Engineer: The surface this nanobody covers is a patch of strands and neighbouring loops on an AsnC/Lrp ligand binding domain-containing transcription regulator from unclassified Thermoplasmata.

The target: MVFAYVLISTKNSYEHEVAGKLSRLDEVVDVEPLLVEETALADPFFEDYALIVKIKADNSKILKKIVDDKIHTIYGVEKTKVASRPKF

The starting binder: EVQLVESGGGLVQTGDSLRLSCAASGSNVSLDRTAWFRQAPGKQRELVARVLTKDVTDYADFAKVRFTISRDTAKQTVYLQMSSLRPEDTAVYYCAVNQDGRIYWGQGTQVTVSS

Modelled complex:
């Protein structure tokens, strides 16, 4: 069992709909918005990513398939990136 | 307001290690959203490593294996441990902090890696 965080960018105004669809996936543990305030349109720190999602998978190969086949295919998702913890 | 001062840069050889430091000052500074960026001559500033939420980190592909971002909250300091340095790592390295939706930048520290 492995966990990973995935950064999600969405089409304009699709953040809520995408978050809802992500939260219904069995593999999704948690979904959080990245923006601190609702009025912040762009945060250069996060680039165009709007959501971070924690997912679980049996191994890293299955984790990649979940991202590619179940997350990236949600209408309104534009980009995904797997974030990682520090190795030390 | 937040002030950031980078240090630890210098001239090193291919294969060397360096640890960069970023000392933060100001009232109520949080290091939960902090990053290192770099800019080589003639290139755009690019992300090296960032802390997003609590303990979630993200690295550029070139940094995933060789670089580690860390923090010492007692010293209000952010670190970038760089190992196996290559000439293409030559750049000015900037630390950044996102405090309450506002980005603060240091003035940068030069890292030069000779072949």
């Amino acid at each position: 069992m492995v966990f990973a965080y995935v950064l999600i960018s969405t089409k304009n105004s699709y953040e809520h709909e995408v978050a809802g669809k992500l939260s219904r996936l069995d593999e999704v543990v948690d979904v959080e918005p990245l923006l601190v305030e609702e009025t912040a349109l762009a945060d250069p720190f996060f680039e165009d990513y709007a959501l971070i999602v924690k997912i679980k998978a049996d191994n890293s190969k299955i984790l990649k398939k979940i991202v590619d086949d179940k997350i990236h295919t949600i209408y309104g998702v534009e980009k995904t990136k797997v974030a990682s913890r520090p190795k030390f | 307001e937040v002030q950031l001062v980078e240090s630890g840069g210098g001239l090193v050889q291919t294969g060397d290690s360096l640890r960069l430091s970023c000392a933060a000052s100001g009232s109520n500074v949080s290091l939960d959203r902090t990053a290192w960026f770099r800019q080589a001559p003639g290139k755009q500033r690019e992300l090296v490593a960032r802390v997003l939420t609590k303990d979630v980190t993200d690295y550029a592909d070139f940094a995933k294996v060789r670089f580690t971002i860390s923090r010492d909250t007692a010293k209000q300091t952010v670190y970038l441990q760089m190992s196996s340095l290559r000439p293409e790592d030559t750049a000015v390295y900037y630390c950044a902090v996102n405090q309450d939706g506002r980005i603060y930048w240091g003035q940068g520290t030069q890292v030069t890696v000779s072949s």

Analyst: Every structure and binding effect we discuss is predicted rather than measured. Numbering is sequential along each chain, without an antibody scheme.

Engineer: Binder D100, in CDR3, has no steady target contact. What is the net effect of D100→N?

Analyst: Essentially none is predicted. N100 only grazes target E37, and binder A96 picks up target F45. The charge here seems to matter little.

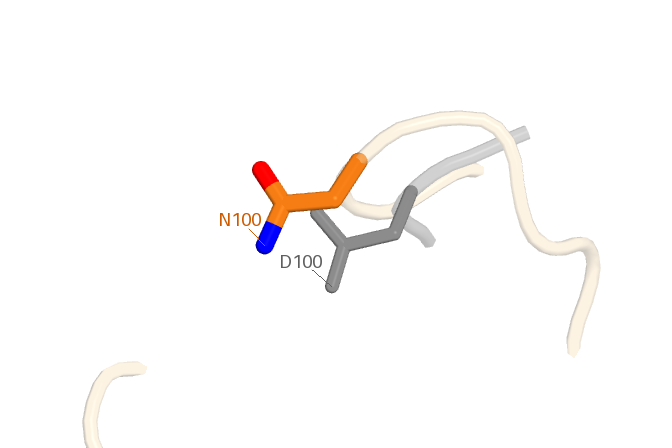
D100→N, old side chain gray and new orange, with no target residue (blue in other close-ups) near enough to draw. Here and below, any dashes link polar atoms that lie close in one sampled model; the discussion ignores those that don't recur across predictions.

Engineer: Binder N98, also in CDR3, hydrogen-bonds to target D43 and rests against F45. Does N98→F help or hurt?

Analyst: Neither, as modelled. The ring meets target F46 instead, binder F37 reaches target F45, and binder K54 forms salt bridges with target D30 and E32. Gains may offset losses.

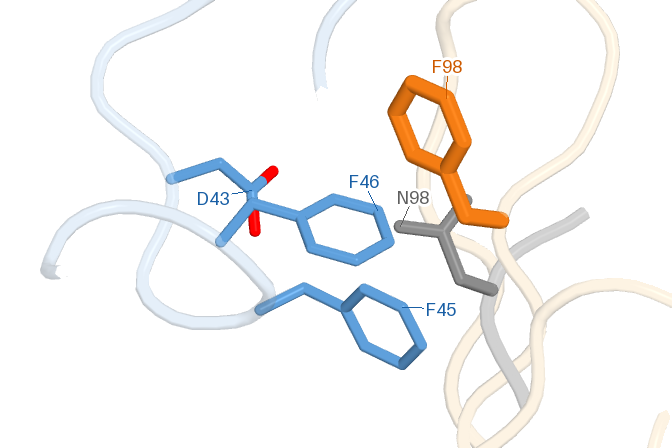
N98→F, with target D43, F45 and F46.

Engineer: Back at the unengaged binder D100, is D100→R expected to increase affinity?

Analyst: No, it should stay about level, so the starting design remains the current lead. R100 cannot be placed reliably, leaving no contacts to interpret.

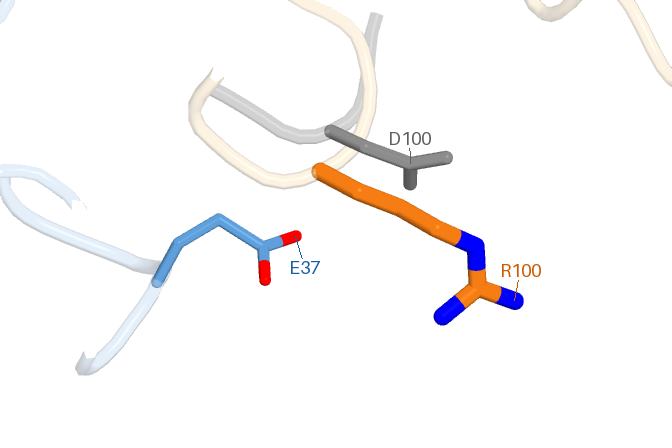
D100→R, with target E37.

Engineer: Binder L52, in CDR2, touches target L7 and F46, while binder I103, in CDR3, touches target P44 and F45. What consequence does L52→I + I103→T have?

Analyst: Predicted binding becomes far stronger, and this becomes the current lead. Binder I52 keeps both contacts and adds the target's own I52. T103 gives up P44, keeps F45 and hydrogen-bonds to target D43, while binder N98 gains target F46. Better hydrophobic fit and a hydroxyl facing a carboxylate could both contribute, but neither change is isolated.

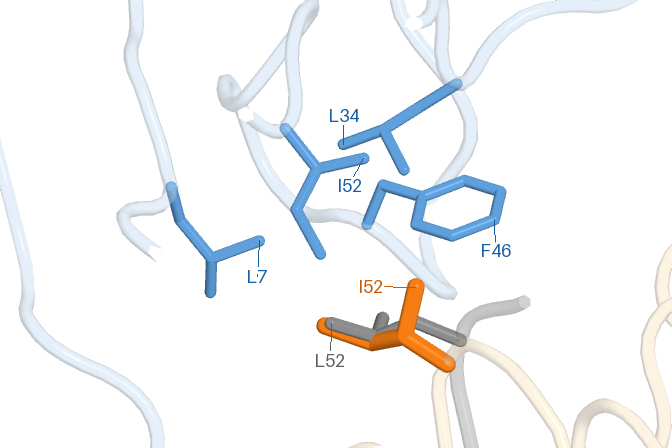
L52→I, with target L7, L34, F46 and I52.

Engineer: Binder R50, in CDR2, lies against target F45, hydrogen-bonds to its backbone and pairs with E47, though it sits near the like-charged K81. What is the net effect of R50→N?

Analyst: A large predicted loss. The new geometry is uncertain, but asparagine is short and neutral, so it probably cannot replace that network.

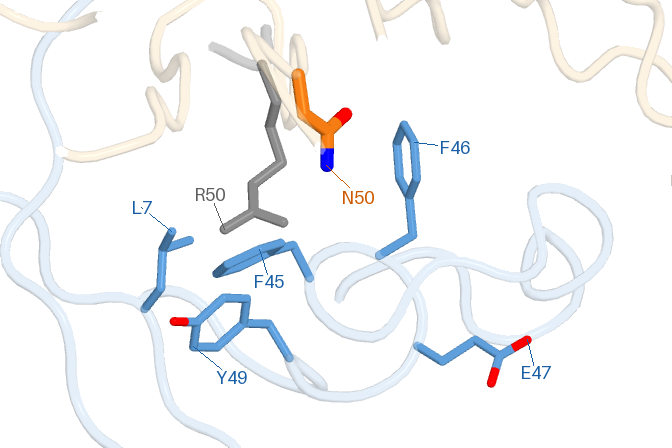
R50→N, with target F45, F46 and E47.

Engineer: Binder R33, in CDR1, contacts target F45 and F46. Binder T57, in CDR2, hydrogen-bonds through its backbone to target S84. Does R33→K + T57→I help or hurt?

Analyst: Neither, by prediction, so the pair is dropped. K33 keeps both rings, I57 keeps the backbone-to-backbone bond and adds target P86, and binder F37 meets target E47. Backbone pairing plausibly tolerates a different side chain.

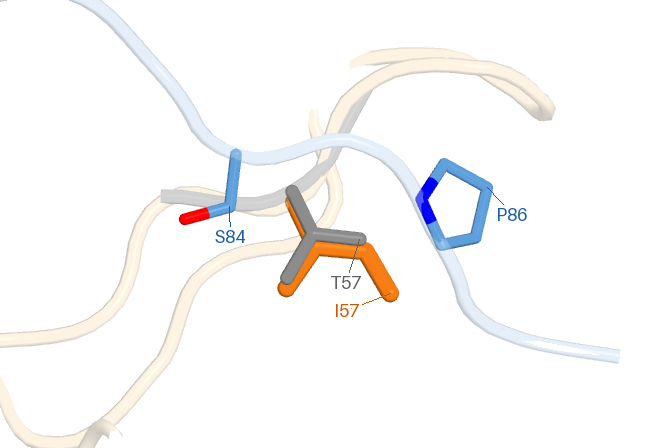
T57→I, with target S84 and P86.

Engineer: Returning to binder R50 and its links to target F45 and E47, is R50→L expected to increase affinity?

Analyst: No, a large decrease is expected, and no dependable arrangement emerges. Leucine offers hydrophobic surface but, like asparagine, lacks the reach and charge this site seems to need.

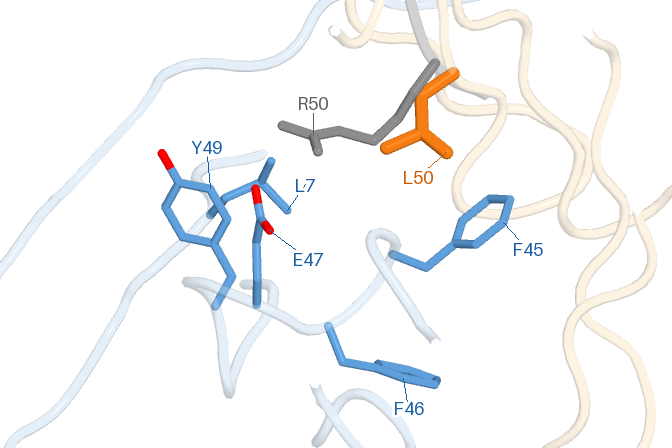
R50→L, with target F45, F46 and E47.

Engineer: In CDR2, binder D58 touches target L7 and forms a salt bridge with K81, while binder Y59 makes a backbone hydrogen bond to that lysine. What consequence does D58→N + Y59→F have?

Analyst: Modelled binding becomes much weaker. N58 retains only L7, and F59 merely brushes target K81 and S84. Binder D55 gains target Y5, but binder I52 loses target I52. Losing the bonds to K81 may be responsible, though this round cannot separate the changes.

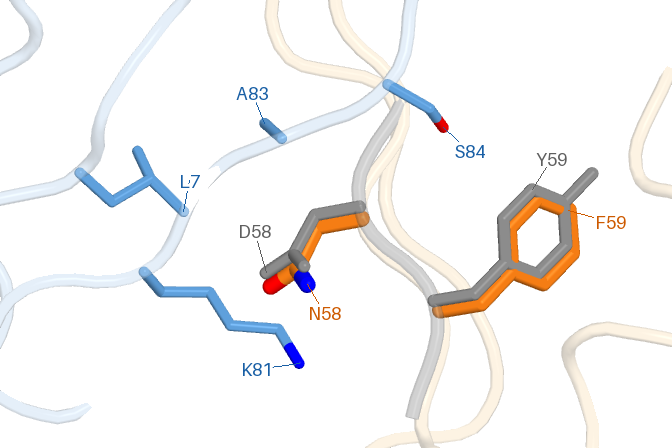
D58→N + Y59→F, with target L7, K81, A83 and S84.

Engineer: Binder N98 now touches target F45 and F46 and still bonds to D43. What is the net effect of N98→I?

Analyst: A large computed loss, without a trustworthy structure. Isoleucine's side chain cannot bond to D43. Neither can phenylalanine's, which is tolerated in the starting design, so branching or the altered surroundings may also matter.

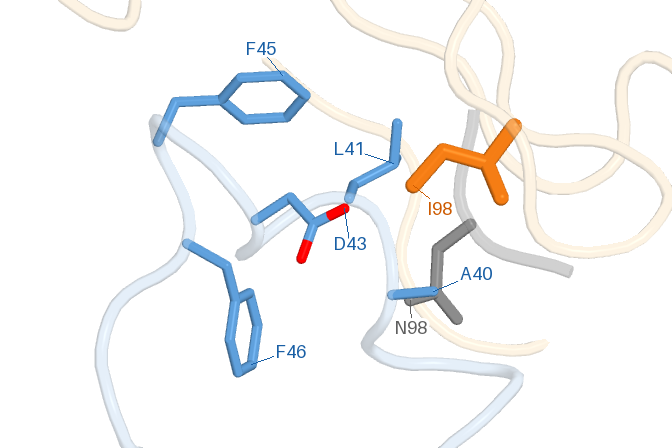
N98→I, with target D43, F45 and F46.

Engineer: Binder T103 bonds to target D43 and leans on F45. Does T103→A help or hurt?

Analyst: It hurts predicted binding badly. The new contacts are unresolved, but alanine has no hydroxyl and less surface, so both interactions probably suffer.

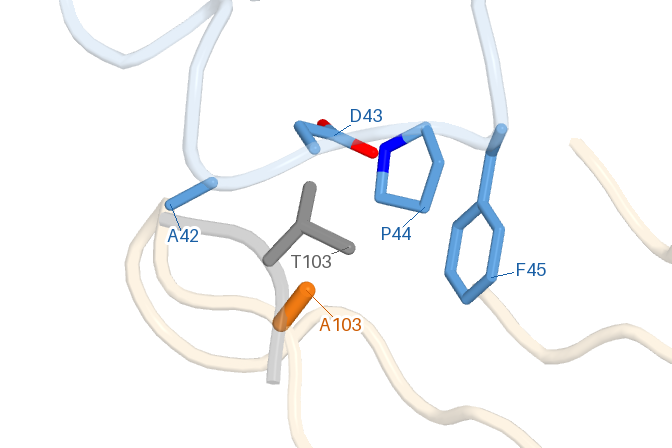
T103→A, with target D43, P44 and F45.

Engineer: Binder V51, in CDR2, just skims target F45, and binder D58 contacts target L7 and K81. Is V51→F + D58→S expected to increase affinity?

Analyst: No, a steep decrease is expected. Neither residue can be located with confidence. The cause could be the missing charge, the added bulk or both.

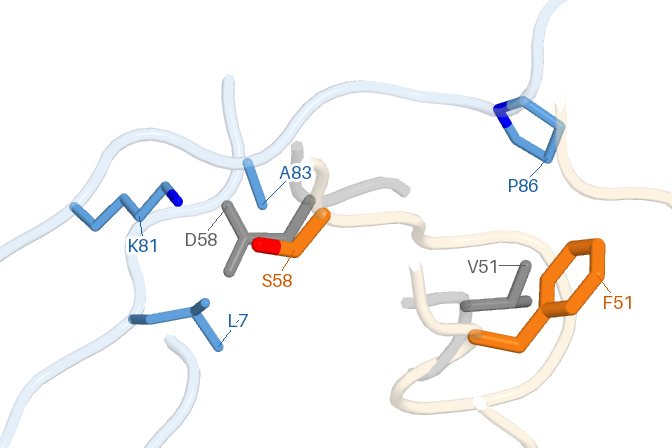
V51→F + D58→S, with target L7, K81, A83 and P86.

Engineer: Consider binder T103 again, beside target D43 and F45. What consequence does T103→F have?

Analyst: Predicted binding becomes far weaker, with no reliable placement. The ring cannot replace the hydrogen bond and may crowd the loop. Together with alanine, it suggests that both size and polarity count here.

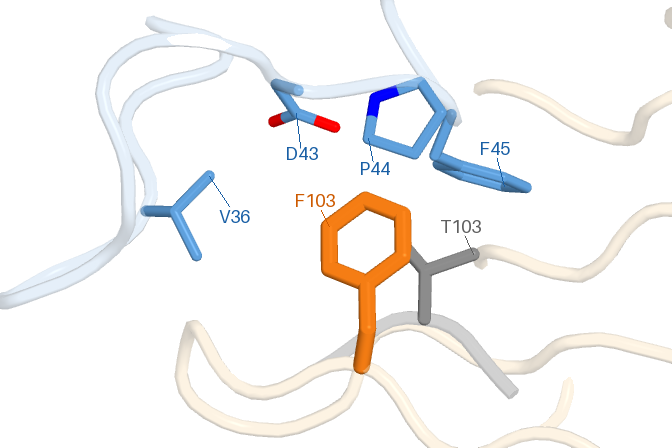
T103→F, with target D43, P44 and F45.

Engineer: Binder D58 sits against target L7 while pairing with K81. What is the net effect of D58→V?

Analyst: A heavy loss in the model. Its contacts are uncertain, but whatever valine offers L7 apparently cannot make up for the salt bridge.

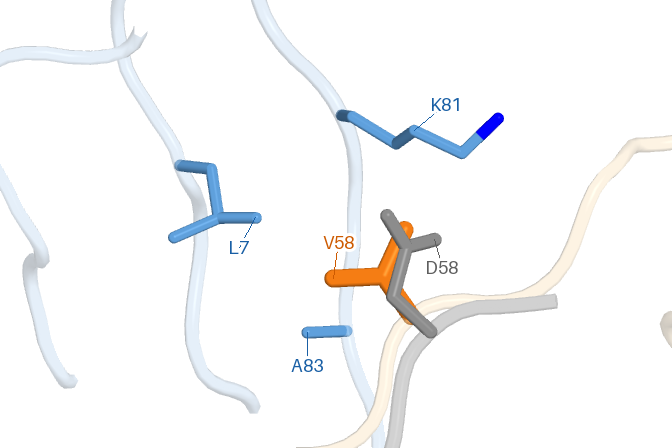
D58→V, with target L7, K81 and A83.

Engineer: Binder G101, in CDR3, hardly reaches target V36 and D43, and binder D58 has its L7 and K81 contacts. Does D58→E + G101→M help or hurt?

Analyst: It hurts predicted binding, though less severely. E58 keeps the salt bridge and trades L7 for target A83, while M101 grazes target E32 and P33. Binder R33 pairs with E32 and binder V56 meets A83, but binder Y59 loses its bond to K81. The longer acid may displace its neighbour, though either change could be responsible.

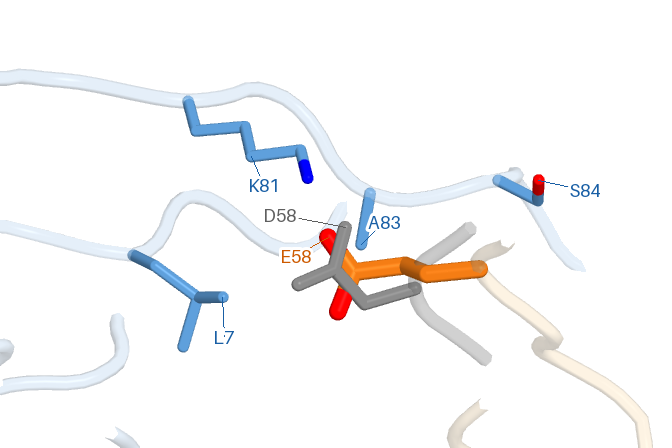
D58→E, with target L7, K81, A83 and S84.

Engineer: Is G101→M alone, replacing that glancing contact with target V36 and D43, expected to increase affinity?

Analyst: No, little difference is expected, and the current lead stands. M101 settles against target E37. Binder R33, T53 and V56 gain target E32, Y5 and A83 respectively, while binder D58 loses target L7 and binder N98 loses target F46. This points to glutamate as the previous round's liability.

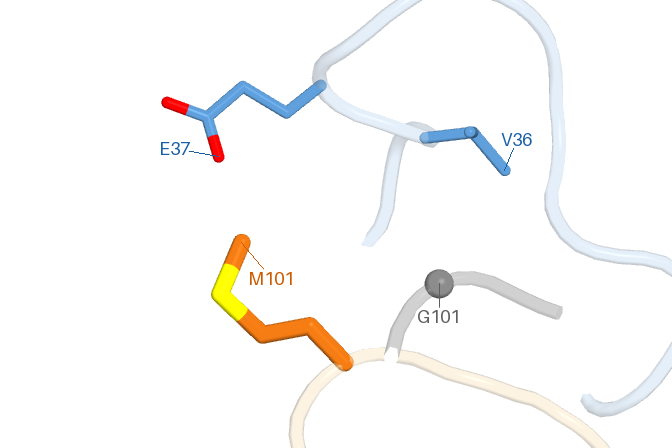
G101→M, with target V36 and E37.

Engineer: What consequence does D58→N have alone, at the binder position touching target L7 and K81?

Analyst: Computed binding becomes much weaker. N58 keeps L7 but loses K81. That lysine now pairs with binder D61 and lies near binder K64 instead of R50. Since asparagine nearly matches aspartate in shape, the charge at 58 is probably what matters.

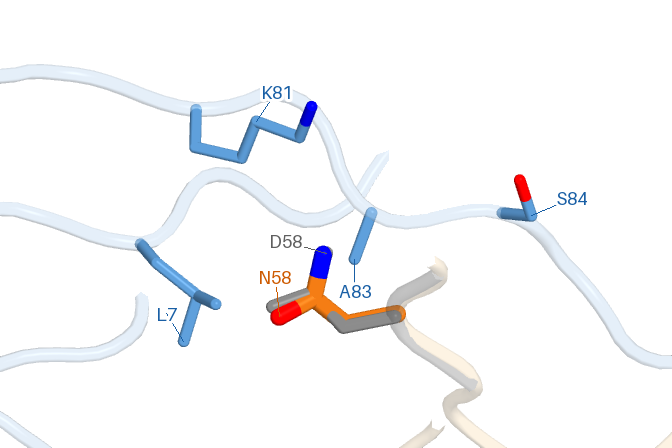
D58→N, with target L7, K81, A83 and S84.

Engineer: At binder G101, on the fringe of target V36 and D43, what is the net effect of G101→K?

Analyst: A predicted gain, making this the current lead. K101 itself has no lasting target contact. Binder R33 forms a salt bridge with target E32, binder L47 and T53 meet target E47 and Y5 respectively, and binder D58 loses target L7. Positive charge may suit this acidic neighbourhood, but the contacts do not clearly explain the gain.

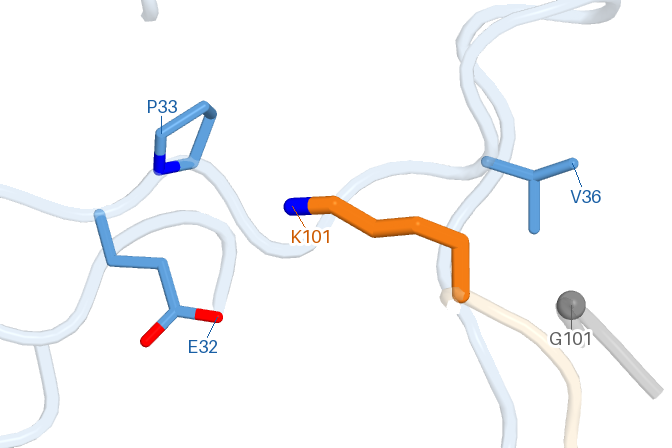
G101→K, with target E32, P33 and V36.

Engineer: Which design is best overall?

Analyst: The one carrying L52→I + I103→T + G101→K. It is predicted to bind far better than the start, with moderate confidence in its interface.

Its sequence: EVQLVESGGGLVQTGDSLRLSCAASGSNVSLDRTAWFRQAPGKQRELVARVITKDVTDYADFAKVRFTISRDTAKQTVYLQMSSLRPEDTAVYYCAVNQDKRTYWGQGTQVTVSS

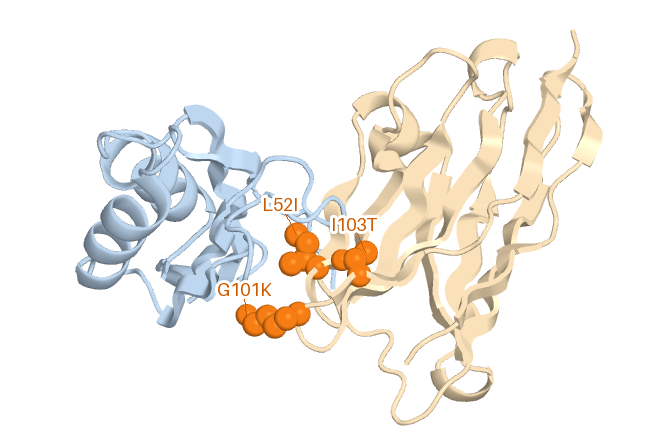
The final complex, target pale blue and binder pale orange, with side chains that differ from the start as orange spheres.

Engineer: So what does this target want from a binder?

Analyst: The predictions favor two charged anchors in CDR2: arginine at 50, for target E47 and the F45 backbone, and aspartate at 58, for target K81. Around them, binder I52 supplies hydrophobic contact with target L7 and I52, and the backbones at binder 57 and 59 bond to target S84 and K81.

They also favor surrounding target F45 and F46, with a long basic side chain at binder 33 and compact polar ones, N98 and T103, that also hydrogen-bond to target D43. Lysine is preferred at binder 101, while 100 appears permissive.

They argue against shorter, neutral residues at binder 50, neutralizing or probably even lengthening the acid at 58, isoleucine at 98, and alanine or a bulky ring at 103.